The target is a DUF4176 domain-containing protein from Bacilli.

Target sequence: MSEKLYPLGTVVYLKEGTEKLMIIGRGVVYQDQETNSEMFVDYMGCLYPSGINPNNTIFFNQENIDRVVFKGFVDEEEERFIEIYQNWEKSLSIPKKKID

Starting nanobody (VHH), numbered sequentially along the chain: EVQLVESGGGLVQPGGSLRLSCAASGFTINAFDAIHWVRRAPGKGEELVARLTLINGATYYADSVKGRFTISADISKNTAYLQMNSLRVEDTAVYYCARSPAFRTFFDPPNAFQHWGQGTLVTVSS

Folding the sequences together gives this model.
Amino acid sequence: MSEKLYPLGTVVYLKEGTEKLMIIGRGVVYQDQETNSEMFVDYMGCLYPSGINPNNTIFFNQENIDRVVFKGFVDEEEERFIEIYQNWEKSLSIPKKKID
Amino acid sequence: EVQLVESGGGLVQPGGSLRLSCAASGFTINAFDAIHWVRRAPGKGEELVARLTLINGATYYADSVKGRFTISADISKNTAYLQMNSLRVEDTAVYYCARSPAFRTFFDPPNAFQHWGQGTLVTVSS
């Protein structure tokens, strides 16, 4: 059973990082280079406060988060999104990339 | 209008080299794009030859072309390239440049490519 994703705009520290990351994407699917097949991760983040930079975009999962500094905005649309994501994840059509 | 235009194809002998270009217009190639080179040989389906993921510079090459082909991009010229060295007869194909998102959200359907060029013919023969 997957944990509830944090909202967009949430700021975190990762377990092995010293810099803050802001969550800017969730449920991210990409073409894995080793297998040439799709995989997914929970989050895409950028460095806080500088924002998006091609060299600073970080992919990570719920289990990689050490500490939440600030939780992003939540409304009914966010609650609906989480239900859709949880249902999709249960179908398990695409493997999750493990990030250690 | 959004366009990708391939150029640089032609007739070359085995062992030769060609550099293909893919010029983009109507949009600017950016960090969230993946640029692909796909080829279609006579009587065969499409083969992904190379992919460049611009956000991190990561590349993919089909096993059939590894070590011989190099994909690159020059953002200032809004152009991607495929350097093809040590060409073989089996590399004969129409080569297409294609653009796709580097990633998608889970609820979007898988899409092959958003934009395609018209193709450029590469013929490798003695």
């Amino acid at each position: 059973m997957s944990e509830k994703l944090y909202p967009l705009g949430t700021v975190v520290y990762l377990k092995e990082g010293t810099e803050k990351l802001m969550i800017i994407g969730r449920g991210v699917v990409y073409q894995d280079q080793e297998t040439n097949s799709e995989m997914f991760v929970d989050y895409m983040g950028c460095l806080y406060p500088s924002g998006i930079n091609p060299n600073n975009t970080i992919f990570f999962n719920q289990e990689n988060i050490d500490r939440v500094v600030f939780k992003g905005f939540v409304d009914e649309e966010e609650e609906r999104f989480i239900e859709i994501y949880q249902n999709w994840e249960k179908s398990l059509s695409i493997p999750k990339k493990k990030i250690d | 209008e959004v366009q990708l235009v391939e150029s640089g194809g032609g007739l070359v002998q085995p062992g030769g080299s060609l550099r293909l270009s893919c010029a983009a217009s109507g949009f600017t190639i950016n960090a969230f794009d993946a640029i692909h080179w796909v080829r279609r040989a006579p009587g065969k389906g499409e083969e992904l030859v190379a992919r460049l993921t611009l956000i991190n510079g990561a590349t993919y090459y089909a096993d059939s072309v590894k070590g011989r082909f190099t994909i690159s991009a020059d953002i200032s010229k809004n152009t991607a390239y495929l350097q093809m060295n040590s060409l073989r007869v089996e590399d004969t194909a129409v080569y297409y440049c294609a653009r796709s998102p580097a990633f998608r959200t889970f609820f979007d359907p898988p899409n092959a490519f958003q934009h395609w060029g018209q193709g450029t013919l590469v013929t490798v023969s003695s």

Every structure and outcome below reflects how a structure prediction model sees the interface, and none is a laboratory measurement.

## Variant 1: F106I

The CDR3 substitution F106I ranks worse than the starting design, which serves as the reference. Binder F106 forms a backbone hydrogen bond with target G27 and lies against G27, F81, I84, Y85 and W88. Isoleucine keeps the bond but loses F81 and I84, although binder F107 picks up I84. The smaller, branched side chain probably covers this aromatic, helical surface less well than a phenyl ring.

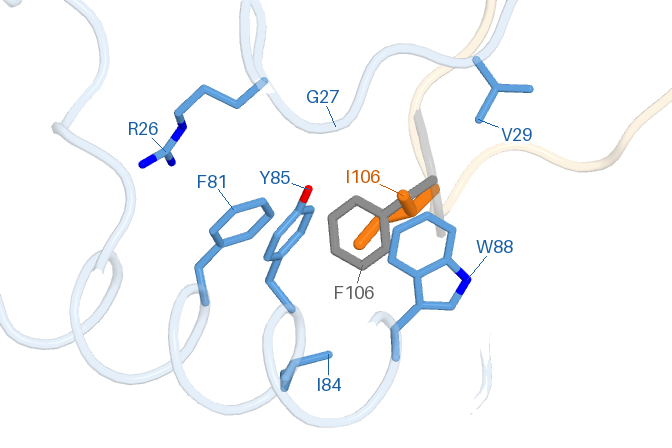
F106I near target G27, F81, I84, Y85 and W88, with the old side chain in gray, the new one in orange and target residues in blue. Only one of the repeated predictions is pictured each time, with dashes for its possible hydrogen bonds; the description keeps to bonds found in a majority of the models.

## Variant 2: R104G

R104G, also in CDR3, comes out far behind in the prediction. Binder R104 rests against target V29, shares a backbone hydrogen bond with it and forms a salt bridge with target E38. With glycine, the binder cannot be placed reliably. Loss of the charge pair and added loop flexibility may both contribute.

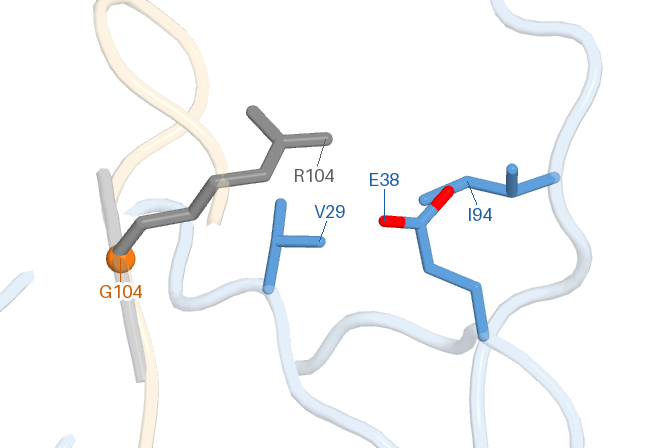
R104G with target V29, E38 and I94.

## Variant 3: F32L/T105V

The predicted effect of F32L/T105V is large and negative. In the reference, CDR1 residue F32 contacts target I52, while CDR3 residue T105 only grazes target G27. The variant has no dependable modelled arrangement, and the loss of the ring cannot be separated from the loss of the threonine hydroxyl.

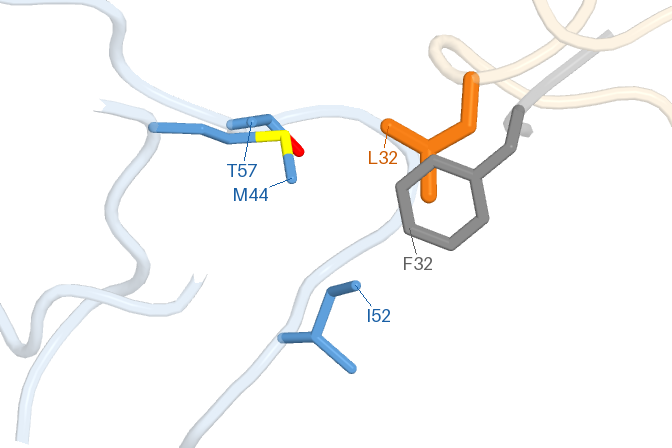
F32L with target M44, I52 and T57.

## Variant 4: F106L

F106L in CDR3 ranks worse than the reference. Its placement is too uncertain to show whether leucine retains the phenylalanine's contacts with target G27, F81, I84, Y85 and W88. Since isoleucine also falls behind, hydrophobicity alone seems insufficient here, and the ring's size or flat shape may matter.

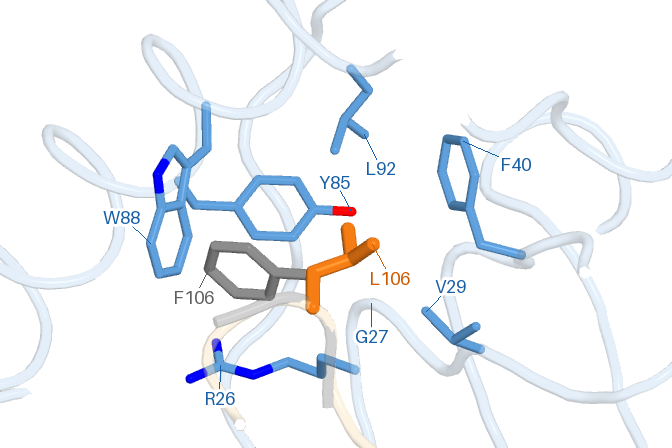
F106L with target G27, F40, Y85, W88 and L92.

## Variant 5: F32S/N56H

Combining F32S in CDR1 with N56H in CDR2 ranks far worse. Serine removes the ring that meets target I52, whereas binder N56 has no consistent target partner in this reference. The prediction yields no trustworthy new contacts. Lost nonpolar packing at position 32 is a plausible cause, but the histidine may also be responsible.

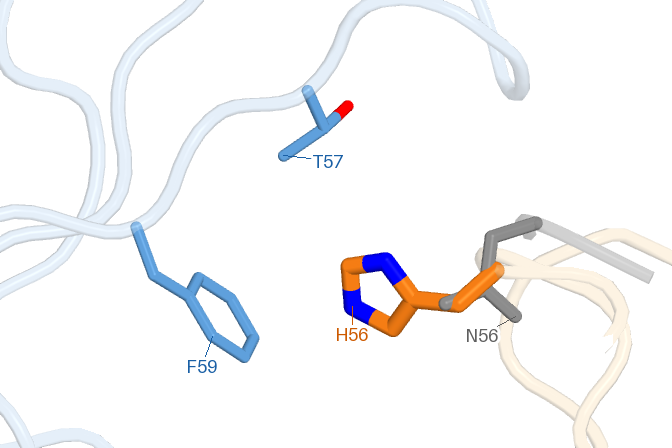
N56H with target T57 and F59.

## Variant 6: R104M

R104M in CDR3 has a strongly negative predicted effect. Methionine offers a long side chain that could in principle lie against target V29, but it cannot form arginine's salt bridge with target E38. The complex is poorly defined, as with glycine, suggesting that side-chain length does not replace the charged group.

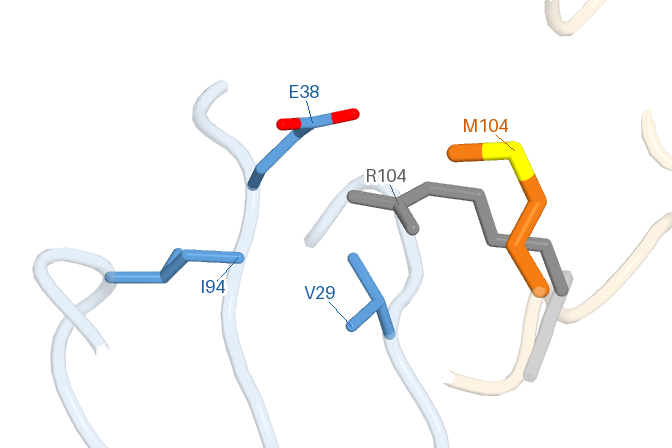
R104M with target V29, E38 and I94.

## Variant 7: T53S

T53S in CDR2 ranks better and becomes the reference. Neither threonine nor serine, which lacks its methyl group, contacts the target consistently. The differences appear in CDR3, where binder F106 gains target F40, E89 and L92 and loses F81 and I84. An indirect adjustment of the binder's fit is possible, but local contacts do not explain the gain.

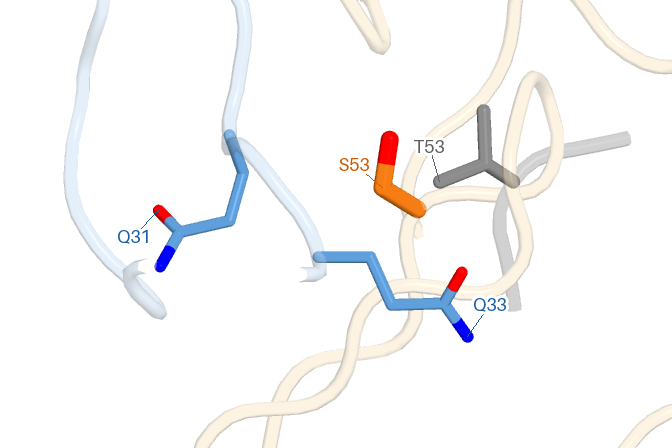
T53S with target Q31 and Q33.

## Variant 8: A31G

Added to T53S, the CDR1 substitution A31G comes out ahead in the prediction and is carried forward. Alanine rests against target P54, whereas glycine makes a hydrogen bond from its backbone to target N55. Elsewhere, binder F103 loses contact with target Y30. Removing the methyl group may let the backbone approach or turn enough to form the new bond.

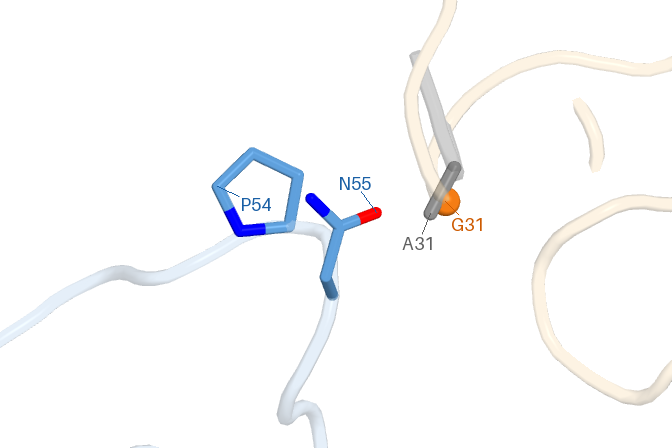
A31G with target P54 and N55.

## Variant 9: R104D

Against the A31G/T53S reference, R104D in CDR3 ranks far worse. A short, negative side chain replaces the arginine that contacts target V29 and pairs with E38, and no reliable complex emerges. Repulsion from E38 may contribute, but the neutral replacements also fall far behind, so loss of arginine's interactions is the simpler shared explanation.

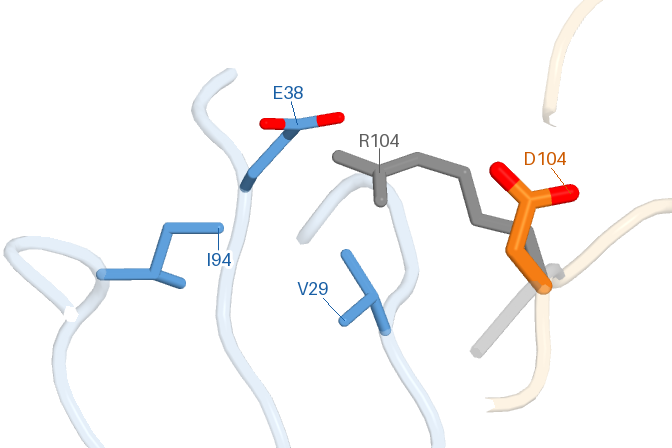
R104D with target V29, E38 and I94.

## Variant 10: F106Y/F107T

The CDR3 pair F106Y/F107T comes out far behind in the prediction. In the reference, binder F106 contacts target G27, F40, Y85, W88, E89 and L92, and binder F107 contacts F81, Y85 and W88. The variant's binding geometry is unresolved. Adding hydroxyl groups and removing a ring may suit this largely nonpolar surface poorly, although neither substitution is tested alone.

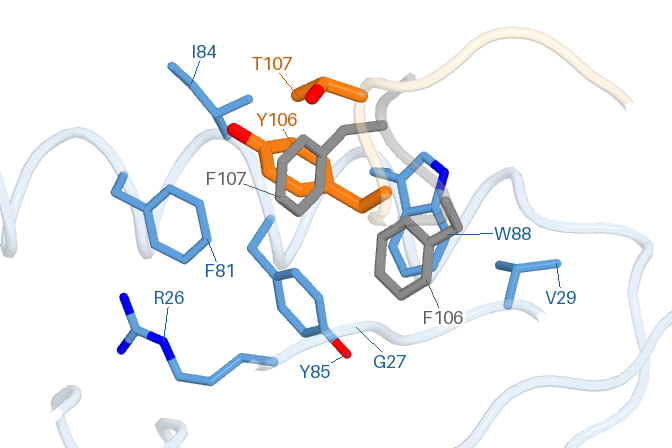
F106Y/F107T with target G27, F81, I84, Y85 and W88.

## Variant 11: I55N/A58W

For I55N/A58W in CDR2, the predicted effect is strongly negative. Binder I55 sits against target T57 and F59, while asparagine only brushes F59. At binder position 58, tryptophan keeps target Q33 and exchanges Q31 for Y30 and D32. Binder F103 also gains target F59, and binder F107 gains I84. These additions do not compensate, perhaps because position 55 loses its nonpolar packing or because the bulky tryptophan disturbs the loop.

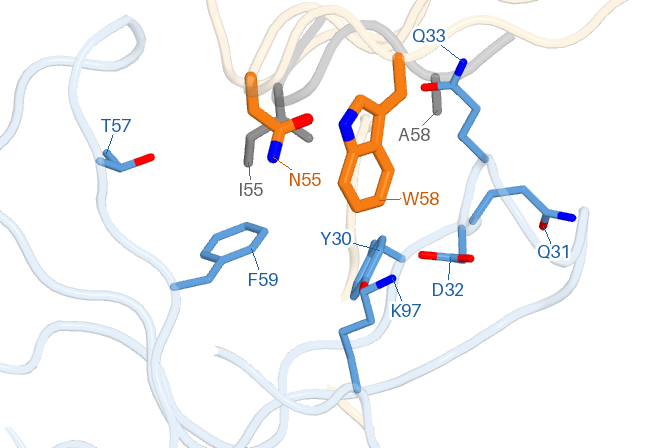
I55N/A58W with target Y30, Q31, D32, Q33, T57 and F59.

## Variant 12: I55M

I55M in CDR2 ranks about level with the reference and is not retained. Methionine keeps target F59 and trades T57 for Y30. In CDR3, F103 regains target Y30 and F106 regains F81 and I84, while F107 loses Y85. Position 55 appears to tolerate a different hydrophobic shape, with no net benefit from the rearranged contacts.

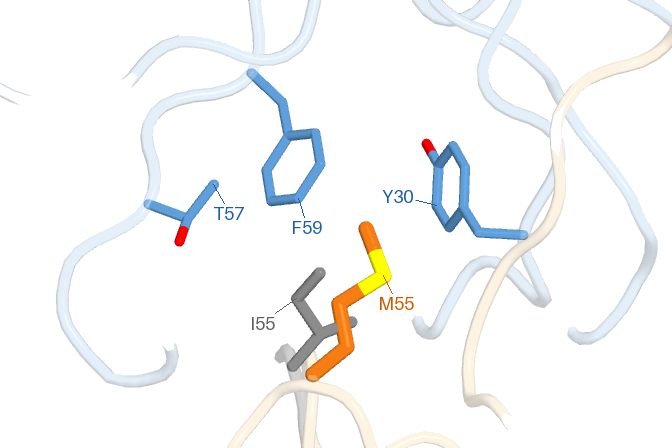
I55M with target Y30, T57 and F59.

## Variant 13: N56I/F106L

N56I/F106L, spanning CDR2 and CDR3, ranks far worse. In this reference, binder N56 hydrogen bonds to the backbone of target Q31, which an isoleucine side chain cannot do. F106L removes the ring beside target Y85 and W88, and the new contacts cannot be assigned with confidence. F106L alone is unfavorable in the starting design, so the larger drop may reflect an added cost of N56I, though the backgrounds differ.

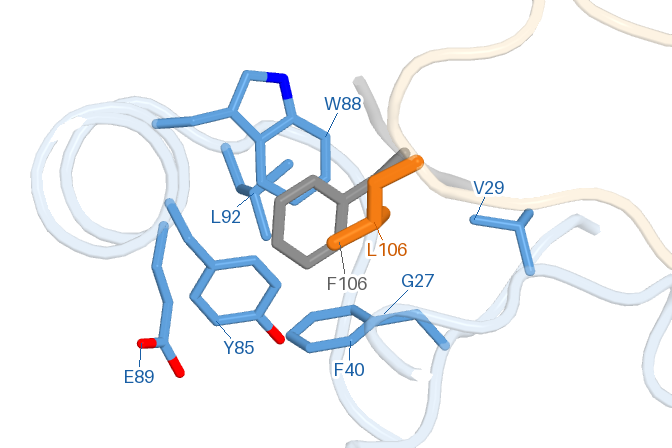
F106L with target G27, F40, Y85, W88, E89 and L92.

## Variant 14: F32Y

The predicted effect of F32Y in CDR1 is roughly neutral, and the reference keeps F32. Both rings lie against target I52 and P54, and the added hydroxyl finds no new partner. This tolerance fits a preference for an aromatic residue, although the leucine and serine variants each carry a second substitution and cannot establish it.

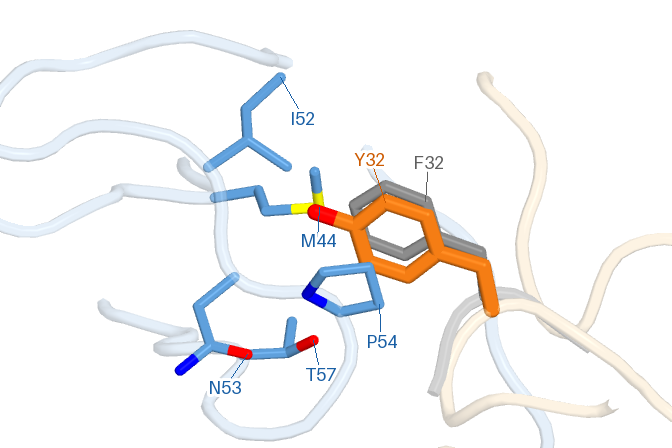
F32Y with target M44, I52, N53, P54 and T57.

## Variant 15: I55L/F107L

I55L/F107L, in CDR2 and CDR3, comes out ahead in the prediction and joins A31G/T53S in the reference. Binder L55 keeps target T57 and F59 and adds Y30. Binder L107 keeps target F81 but gives up Y85 and W88.

Elsewhere, binder R51 gains contact with target Q31, the backbone of binder T59 hydrogen bonds to that same glutamine, and binder F103 recovers target Y30. A closer fit along the target strand carrying Y30 and Q31 may explain the gain, but neither substitution can be credited separately.

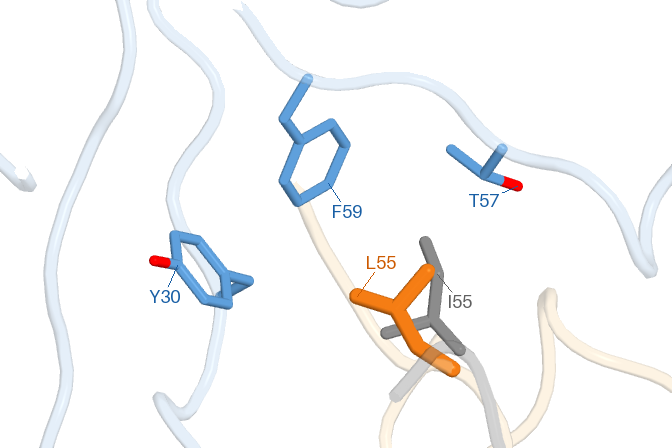
I55L with target Y30, T57 and F59.

## Variant 16: A112T

A112T in CDR3 ranks about the same as the new reference and is not adopted. Neither residue has a steady contact with the target, which is consistent with a slightly larger, more polar side chain making little difference here.

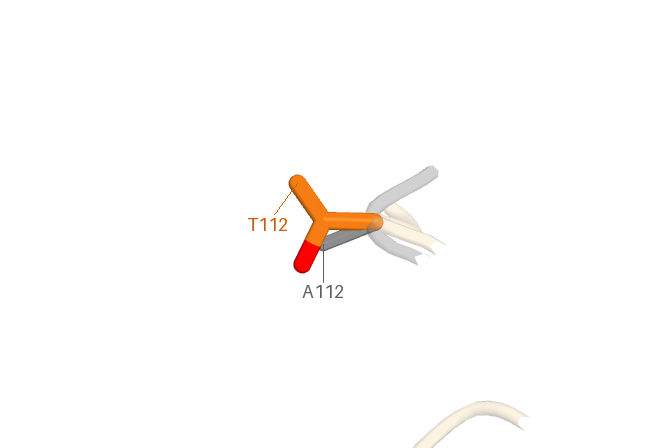
A112T, with no target residue near enough to be drawn.

## Variant 17: T59Q

T59Q in CDR2 comes out about even in the prediction, so T59 stays. Threonine and glutamine both hydrogen bond to target Q31 through their backbone. Because that bond uses no side-chain atoms of the binder, it is probably insensitive to this exchange of polar residues.

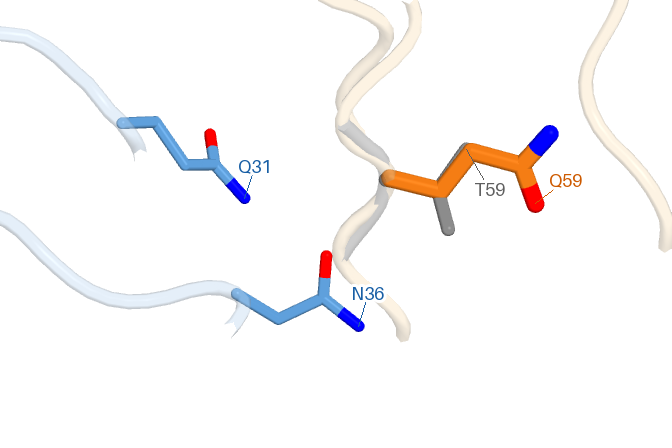
T59Q with target Q31 and N36.

## Variant 18: L55T/F103L

L55T/F103L, in CDR2 and CDR3, has a negative predicted effect and leaves the reference unchanged. Binder T55 retains target T57 and F59 but loses Y30. Binder L103 keeps target V28 and gains F59, while losing Y30 and M44. Both smaller side chains thus withdraw from Y30, and thinner nonpolar packing is a likely cause, although their separate contributions are unknown.

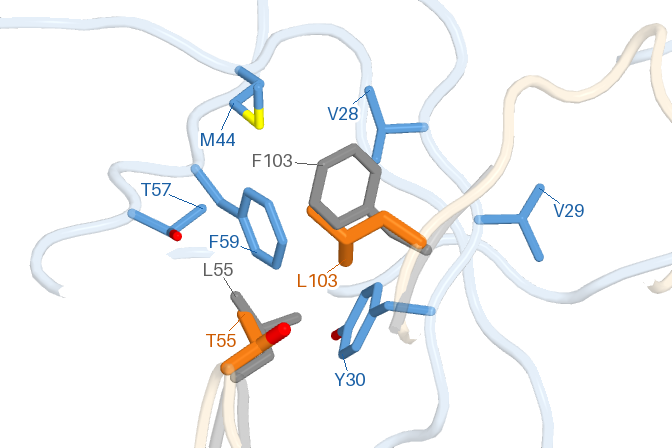
L55T/F103L with target V28, Y30, M44, T57 and F59.

## The resulting design and its interface

The best design overall is A31G/T53S/I55L/F107L. It ranks far better than the starting nanobody, and its interface is predicted with moderate confidence.

Final sequence: EVQLVESGGGLVQPGGSLRLSCAASGFTINGFDAIHWVRRAPGKGEELVARLSLLNGATYYADSVKGRFTISADISKNTAYLQMNSLRVEDTAVYYCARSPAFRTFLDPPNAFQHWGQGTLVTVSS

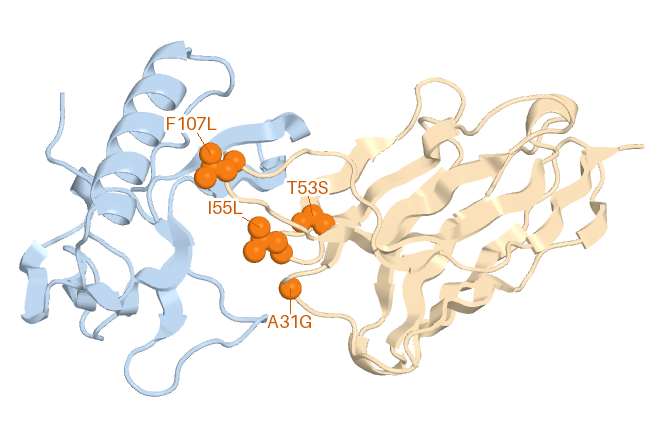
The whole final complex, with the target in pale blue, the binder in pale orange and the side chains that differ from the start as orange spheres.

The predictions favor a CDR3 that pairs its backbone with target G27 and V29 and keeps R104 and F106, the positions best supported by single substitutions. Arginine supplies a long, positive side chain for target E38. Phenylalanine covers target F81, I84, Y85 and W88 in the final model, with Y85 and W88 the more constant partners. Binder F103 adds a ring against target V28, Y30 and M44, though it is changed only in a pair. At binder position 107, leucine against target F81 is sufficient when accompanied by L55.

In CDR2, the predictions favor serine at 53 and a hydrophobic residue at 55, where leucine reaches target Y30, T57 and F59. Binder R51, N56 and T59 hydrogen bond with target Q31, and the small A58 lies beside Q31 and Q33. In CDR1, they favor glycine at 31, whose backbone bonds to target P54 and N55, and accept phenylalanine or tyrosine at 32 against target I52 and P54.

The clearest changes to avoid for predicted binding are neutral or acidic replacements of R104 and aliphatic replacements of F106. Paired substitutions also argue, less directly, against removing the rings at binder positions 32 and 103, placing small polar residues at 55 or 107, replacing N56, or adding bulk at 58.